Designing a minibinder against a GNAT family N-acetyltransferase

This site on a GNAT family N-acetyltransferase from Alphaproteobacteria poses a problem of mixed chemistry. One side is helical and studded with arginines, while the other has an acidic loop built around a tryptophan. A binder has to cover both without stranding its charges. All structures here are computed, and every effect comes from comparing predicted complexes, with nothing measured.

Target sequence: MFTFEPATVEDFDRLLQLRLRCMRESLERIGRFDEWRAYDRFRNSYRPHYTRLIMQPQGELAGCVAMGPADGDLRLEHFYIAPEQQGKGLGSAVLRQLLAEADAAALPIRLSVLQQSDAGRFYARHGFMQTGEDEWDVYYVRAPQAGGQPMEKQLR

Starting binder, 66 residues: MPTPEELLARLGFPPEERAFWARYLAIKIRRHGPSASMYDGLYRLADKSPEERRESRRRAAEAVAR

Backbone model:
Amino acid sequence: MFTFEPATVEDFDRLLQLRLRCMRESLERIGRFDEWRAYDRFRNSYRPHYTRLIMQPQGELAGCVAMGPADGDLRLEHFYIAPEQQGKGLGSAVLRQLLAEADAAALPIRLSVLQQSDAGRFYARHGFMQTGEDEWDVYYVRAPQAGGQPMEKQLR
Amino acid sequence: MPTPEELLARLGFPPEERAFWARYLAIKIRRHGPSASMYDGLYRLADKSPEERRESRRRAAEAVAR
Repeated sequence: MFTFEPATVEDFDRLLQLRLRCMRESLERIGRFDEWRAYDRFRNSYRPHYTRLIMQPQGELAGCVAMGPADGDLRLEHFYIAPEQQGKGLGSAVLRQLLAEADAAALPIRLSVLQQSDAGRFYARHGFMQTGEDEWDVYYVRAPQAGGQPMEKQLR
Repeated sequence: MPTPEELLARLGFPPEERAFWARYLAIKIRRHGPSASMYDGLYRLADKSPEERRESRRRAAEAVAR
């Protein structure tokens, strides 16, 4: 169970810390310079207008996701699930809701993942198709699907 | 948002590497549009050895040529 809440500029530090926790492997090699890089990267890419907080019923922050218009399609980025909330199907549940929103709007969703990231498998399981890649990124698109419920449910 | 040149300088890339990556990013933006993650590769690359960065440039040039 989760709810969305809109992010604001005041959520920057909170979401930076969430991102840092999700990148633990990279952090194991961090010196002072790497902390500056993590801050700089997030500061340059944070878009609160398109970012939603993922909240648990007790009010705990479980993650975040940014999705908004880009060049006529939707672009999804900054999708993080807090480590203590991973492995429980929360990421899939959140993504399914975002896919339903895109379907209702009849818009494709575009995203990219870093090369060698495991995230590509996750998106592929939800109907995203690889459309290309370059030195750093693998690109995916998910086409909107017509209709909501399966036909047998609609006949009931 | 910094320009690609500003970021490359802040991350300590030598001038010749900056020119390459600035052009690479311009092509990437033209092909795929800008995104919040478009600089992620640079942040990762800044920690690599000169040899690893040279290999990355070779692979990136091949990707652009396609």

Mutations always refer to the binder. Each variant is built on and compared with the baseline, the best design so far.

The Y24I variant's affinity is estimated to be lower than the baseline's. Binder Tyr24, in helix 2, rests against target Asp134 and Trp136 and hydrogen bonds to Asp134 and the Glu135 backbone. With isoleucine, no reliable pose emerges. A shorter, branched side chain probably cannot cover this loop as a ring does.

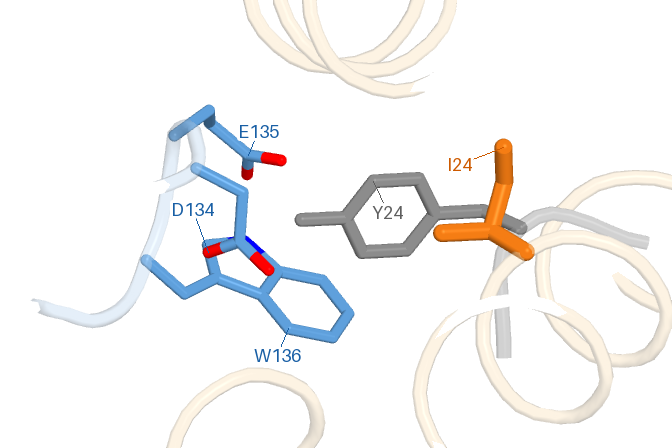
Y24I beside target Asp134, Glu135 and Trp136, with the old side chain gray, the new one orange and the target blue. Only one of the repeated predictions is pictured each time, with dashes for its possible hydrogen bonds; the description keeps to bonds found in a majority of the models.

With R10L/Y43D, the modelled complex seems more loosely bound. Binder Arg10, in helix 1, forms a salt bridge with target Asp40. Binder Tyr43, in helix 3, lies against target Arg37, Asp40 and Arg41 and hydrogen bonds to Asp40 and Asn44. The variant's placement is uncertain, and either loss could be responsible.

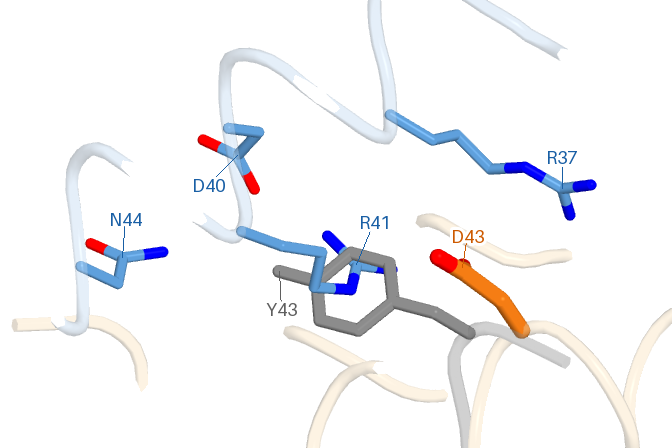
Y43D with target Arg37, Asp40, Arg41 and Asn44.

Carrying R10Y/A46R, the predicted complex appears less stable than the baseline. Tyrosine cannot supply Arg10's charge, and binder Ala46 only grazes target Arg37, so an arginine there may be repelled. Without a trustworthy pose, both explanations are guesses.

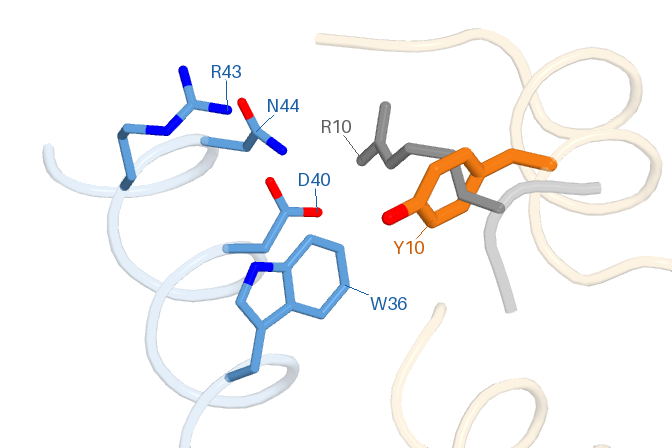
R10Y with target Trp36, Asp40, Arg43 and Asn44.

The binder bearing R10M/W21Y is predicted to stick worse than the baseline. Methionine is neutral, and tyrosine offers a smaller ring where binder Trp21, in helix 2, meets target Trp136. The binder again finds no definite position, and the two effects cannot be separated.

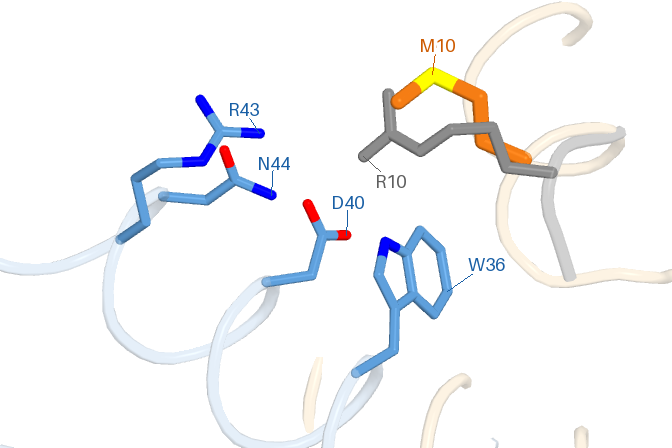
R10M, laid onto the earlier design's pose, with target Trp36, Asp40, Arg43 and Asn44.

On this prediction, A63D would make binding stronger. Like the alanine, binder Asp63 in helix 4 touches target Asp134, but it adds a hydrogen bond to the Glu135 backbone, which may outweigh the nearby negative charge. Binder Lys28 gains a hydrogen bond to target Tyr139, while binder Tyr24 loses its bond to target Asp134. This becomes the baseline.

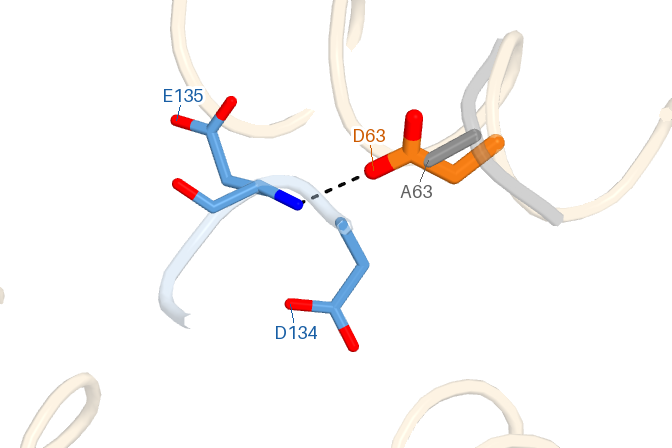
A63D with target Asp134 and Glu135.

The R57E variant's affinity is estimated to be close to the baseline's. Neither side chain at this helix 4 position makes lasting contact with the target, which probably explains why reversing the charge matters so little. Arg57 stays.

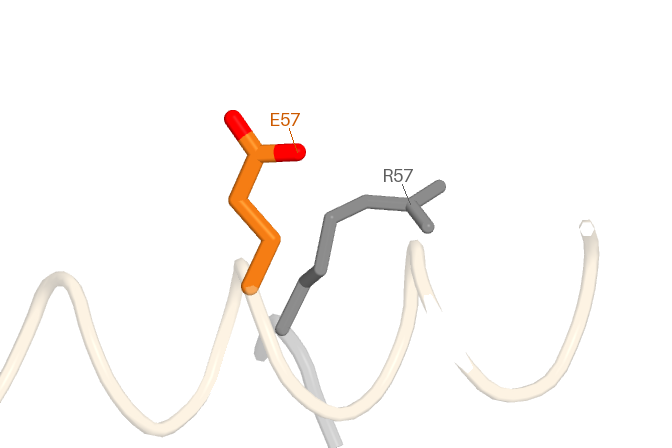
R57E, with no target residue close enough to draw.

With L11V/E55A, the modelled complex seems more tightly bound. Valine gives up binder Leu11's contact with target Arg37, and position 55 stays off the interface. Elsewhere, binder Lys28 settles against target Trp136 and binder Ser35 hydrogen bonds to target Ser112, while some other packing is lost. The benefit may come from a shift in fit, and both mutations are kept.

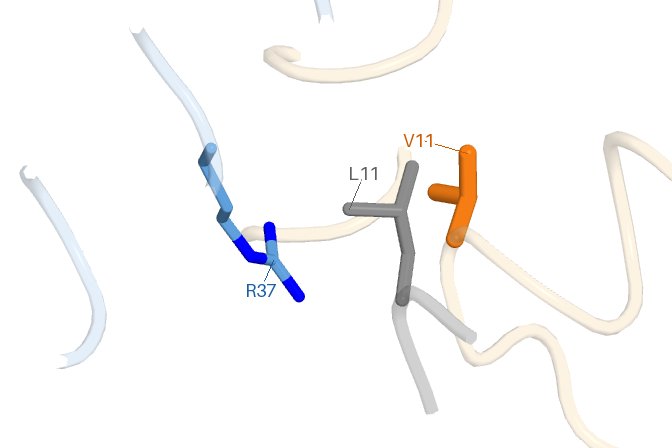
L11V with target Arg37.

Carrying Y24F/R44L, the predicted complex appears more stable than the baseline. Binder Phe24 loses the tyrosine's bond to the target Glu135 backbone but lies along Asp134, Glu135 and Trp136. Binder Leu44 only brushes target Leu114, which the arginine pressed against. The hydroxyl looks dispensable, though neither mutation can take sole credit. Both carry forward.

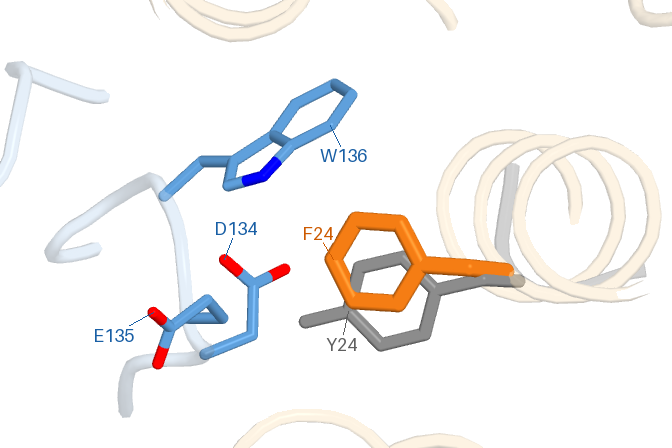
Y24F with target Asp134, Glu135 and Trp136.

The binder bearing R10D/Y39T is predicted to stick worse than the baseline. Aspartate forfeits the salt bridge to target Asp40 and makes no lasting contact. Threonine loses the packing of binder Tyr39, in helix 3, against target Asn44 and Ser45. Either could hurt, and the pair is dropped.

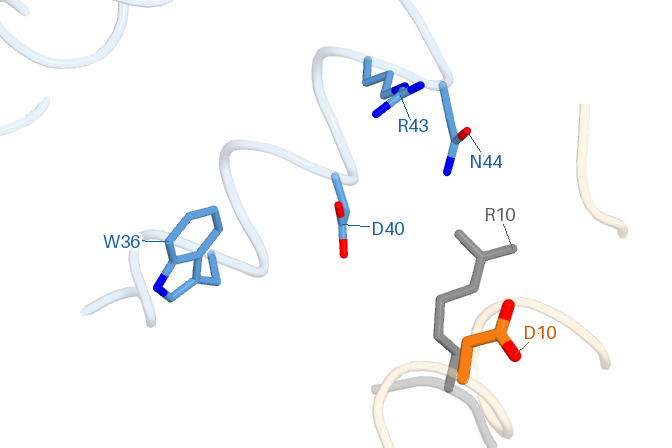
R10D with target Trp36, Asp40, Arg43 and Asn44.

On this prediction, L7I/Y43R would make binding much weaker. Binder Leu7 loses only a glancing contact with target Asn44. The new Arg43 gives up the tyrosine's hydrogen bond to target Asp40 and brings positive charge near target Arg37 and Arg41. That repulsion is the likelier cause, though it is not tested alone.

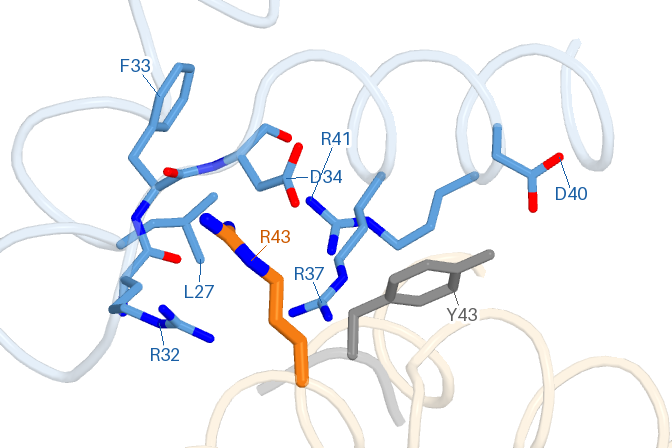
Y43R with nearby target residues, including Asp34, Arg37, Asp40 and Arg41.

The R10H variant's affinity is estimated to be lower than the baseline's. Histidine hydrogen bonds to target Asp40 and avoids the like charge of target Arg43, but the salt bridge is gone. This single mutation suggests that the charge pair is worth having, in line with the other replacements here.

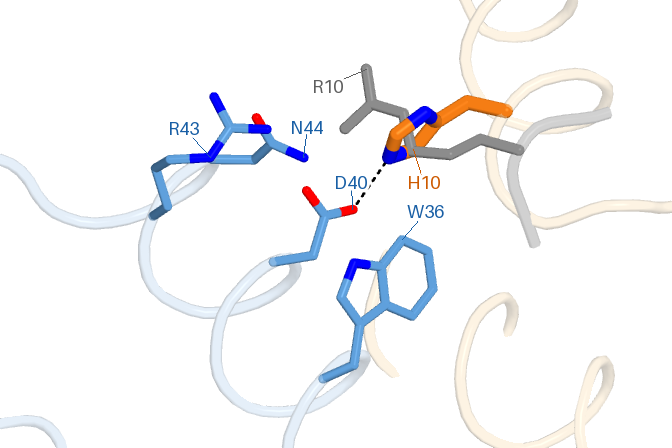
R10H with target Trp36, Asp40, Arg43 and Asn44.

With K28R/M38Q, the modelled complex seems more loosely bound. Binder Arg28 keeps the lysine's salt bridges to target Asp134 and Asp137, and Gln38, like the methionine, is marginal to the interface. However, binder Ser35 and Ser37 lose hydrogen bonds to target Ser112 and Asp137, respectively. One or both mutations may disturb the neighboring fit.

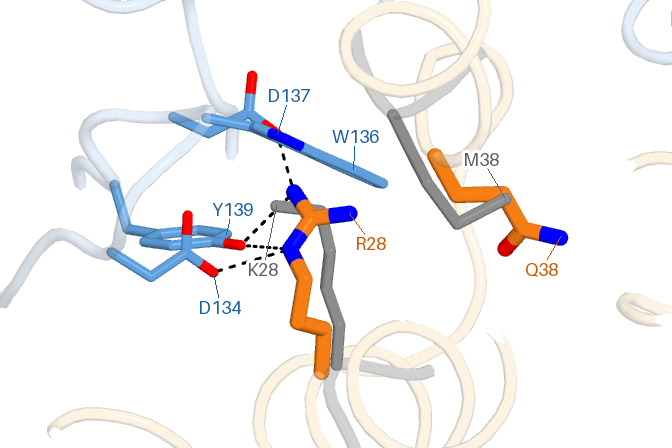
K28R/M38Q with target Asp134, Trp136, Asp137 and Tyr139.

Carrying V64L, the predicted complex appears far less stable than the baseline. Neither residue at this helix 4 position stays in touch with the target. Binder Asp63 now lies near the like charge of target Asp134, and binder Phe24 loses contact with target Glu135, but these shifts hardly explain so large a drop.

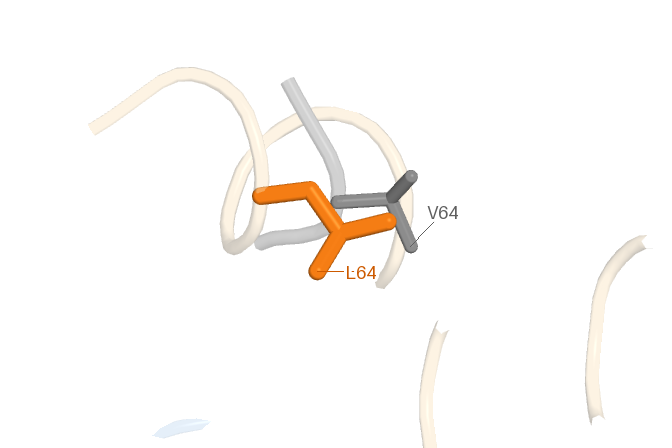
V64L, with no target residue close enough to draw.

The binder bearing L7Y/S56K is predicted to stick far worse than the baseline. Binder Ser56, in helix 4, hydrogen bonds to target Glu135. Lysine suits that acid in charge but may be too long, or tyrosine may crowd position 7 near target Asn44. No dependable pose is available to decide.

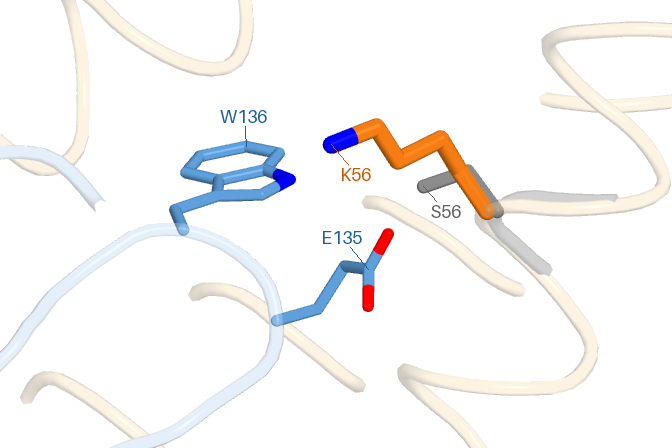
S56K, laid onto the earlier design's pose, with target Glu135 and Trp136.

On this prediction, G41M/R59N would make binding much weaker. Binder Gly41, in helix 3, sits at the edge of target Leu114 and Trp136, where methionine may not fit. Asparagine removes the charge behind binder Arg59's salt bridge to target Glu135. The docking is too uncertain to apportion blame.

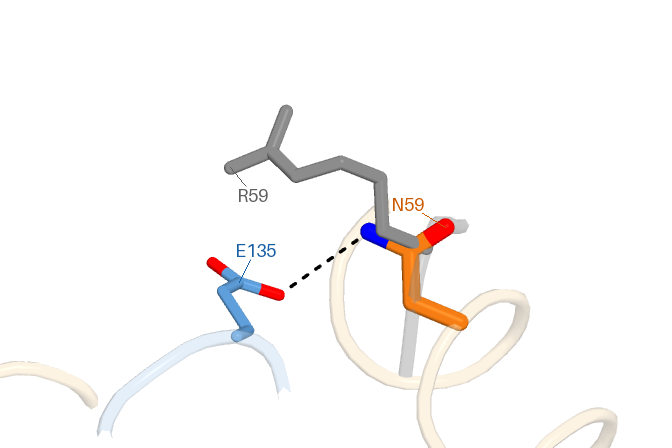
R59N with target Glu135.

The L25M/Y39F variant's affinity is estimated to be close to the baseline's. Binder Met25 rests on target Trp136 as leucine does, and binder Phe39 still covers target Asn44 and Ser45. These conservative swaps seem tolerated, although binder Asp40 loses its salt bridge to target Arg41. The baseline is unchanged.

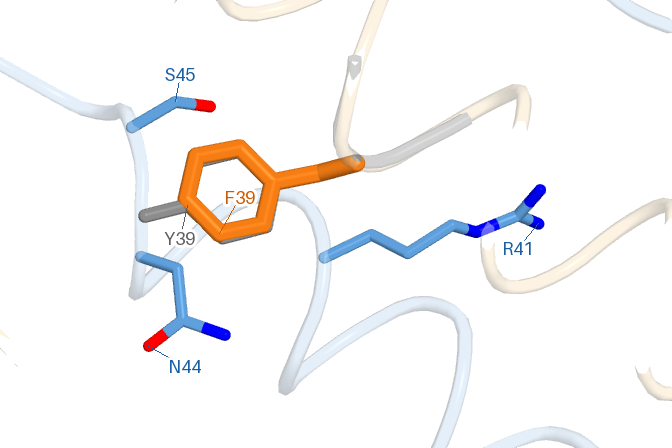
Y39F with target Arg41, Asn44 and Ser45.

With P2L/P34A, the modelled complex seems more tightly bound. Both positions lie in binder loops. Leu2 loses a faint contact with target Asn44, and Ala34 skims target Arg75 just as proline does. The contacts do not explain the gain, though removing prolines may let the backbone adjust. Both mutations are kept.

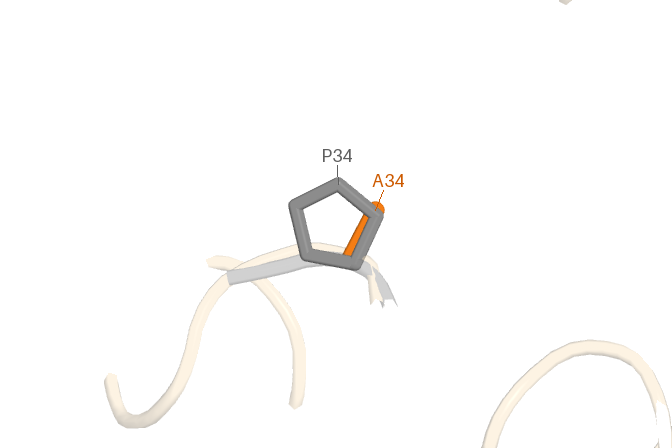
P34A, with no target residue close enough to draw.

Carrying A36S/R59H, the predicted complex appears less stable than the baseline. Binder Ser36 keeps the backbone hydrogen bond to target Glu77 but loses the alanine's packing against it. Binder His59 scarcely reaches target Glu135. The lost salt bridge is a plausible cause, although position 59 is never changed alone.

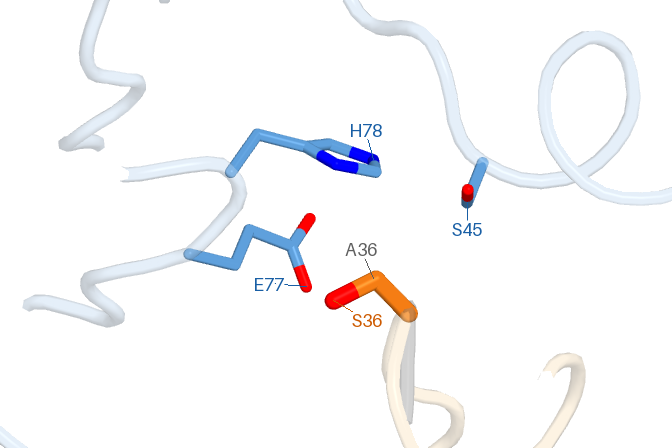
A36S with target Ser45, Glu77 and His78.

The best design overall combines P2L/L11V/Y24F/P34A/R44L/E55A/A63D. It is predicted to bind far better than the start, with a confidently modelled interface.

Final sequence: MLTPEELLARVGFPPEERAFWARFLAIKIRRHGASASMYDGLYLLADKSPEERRASRRRAAEDVAR

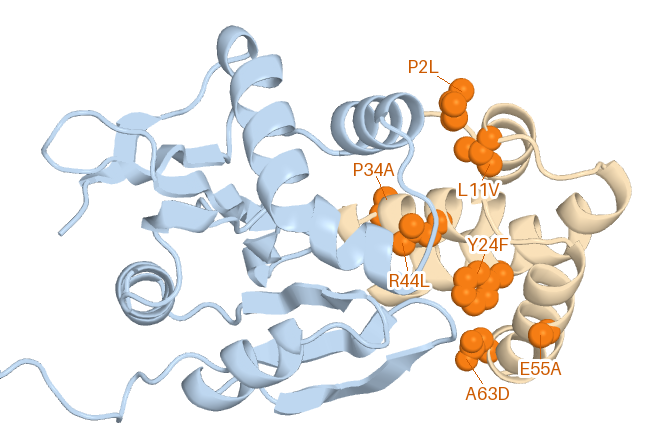
The final complex, with the target pale blue, the binder pale orange and the changed side chains as orange spheres.

The predictions favor surrounding the target's Trp136 loop with nonpolar side chains: binder Trp21, Leu25, Leu42, Leu45 and an aromatic ring at 24. Around these, binder Lys28 pairs with target Asp134 and Asp137, while binder Ser56, Arg59 and Asp63 engage target Glu135, the last through its backbone.

On the target's helical side, they favor binder Arg10 facing target Asp40, rings at binder positions 39 and 43, and binder Asp40 and Asp47 facing target arginines. Between the two sides, the binder's small Ser35, Ala36 and Ser37 meet the target's strands.

The predictions argue against isoleucine at binder position 24, losing the positive charge at 10, and leucine at 64. Less firmly, since these come from paired mutations, they discourage charge at 43, bulk at 41 or 56, and replacing Arg59.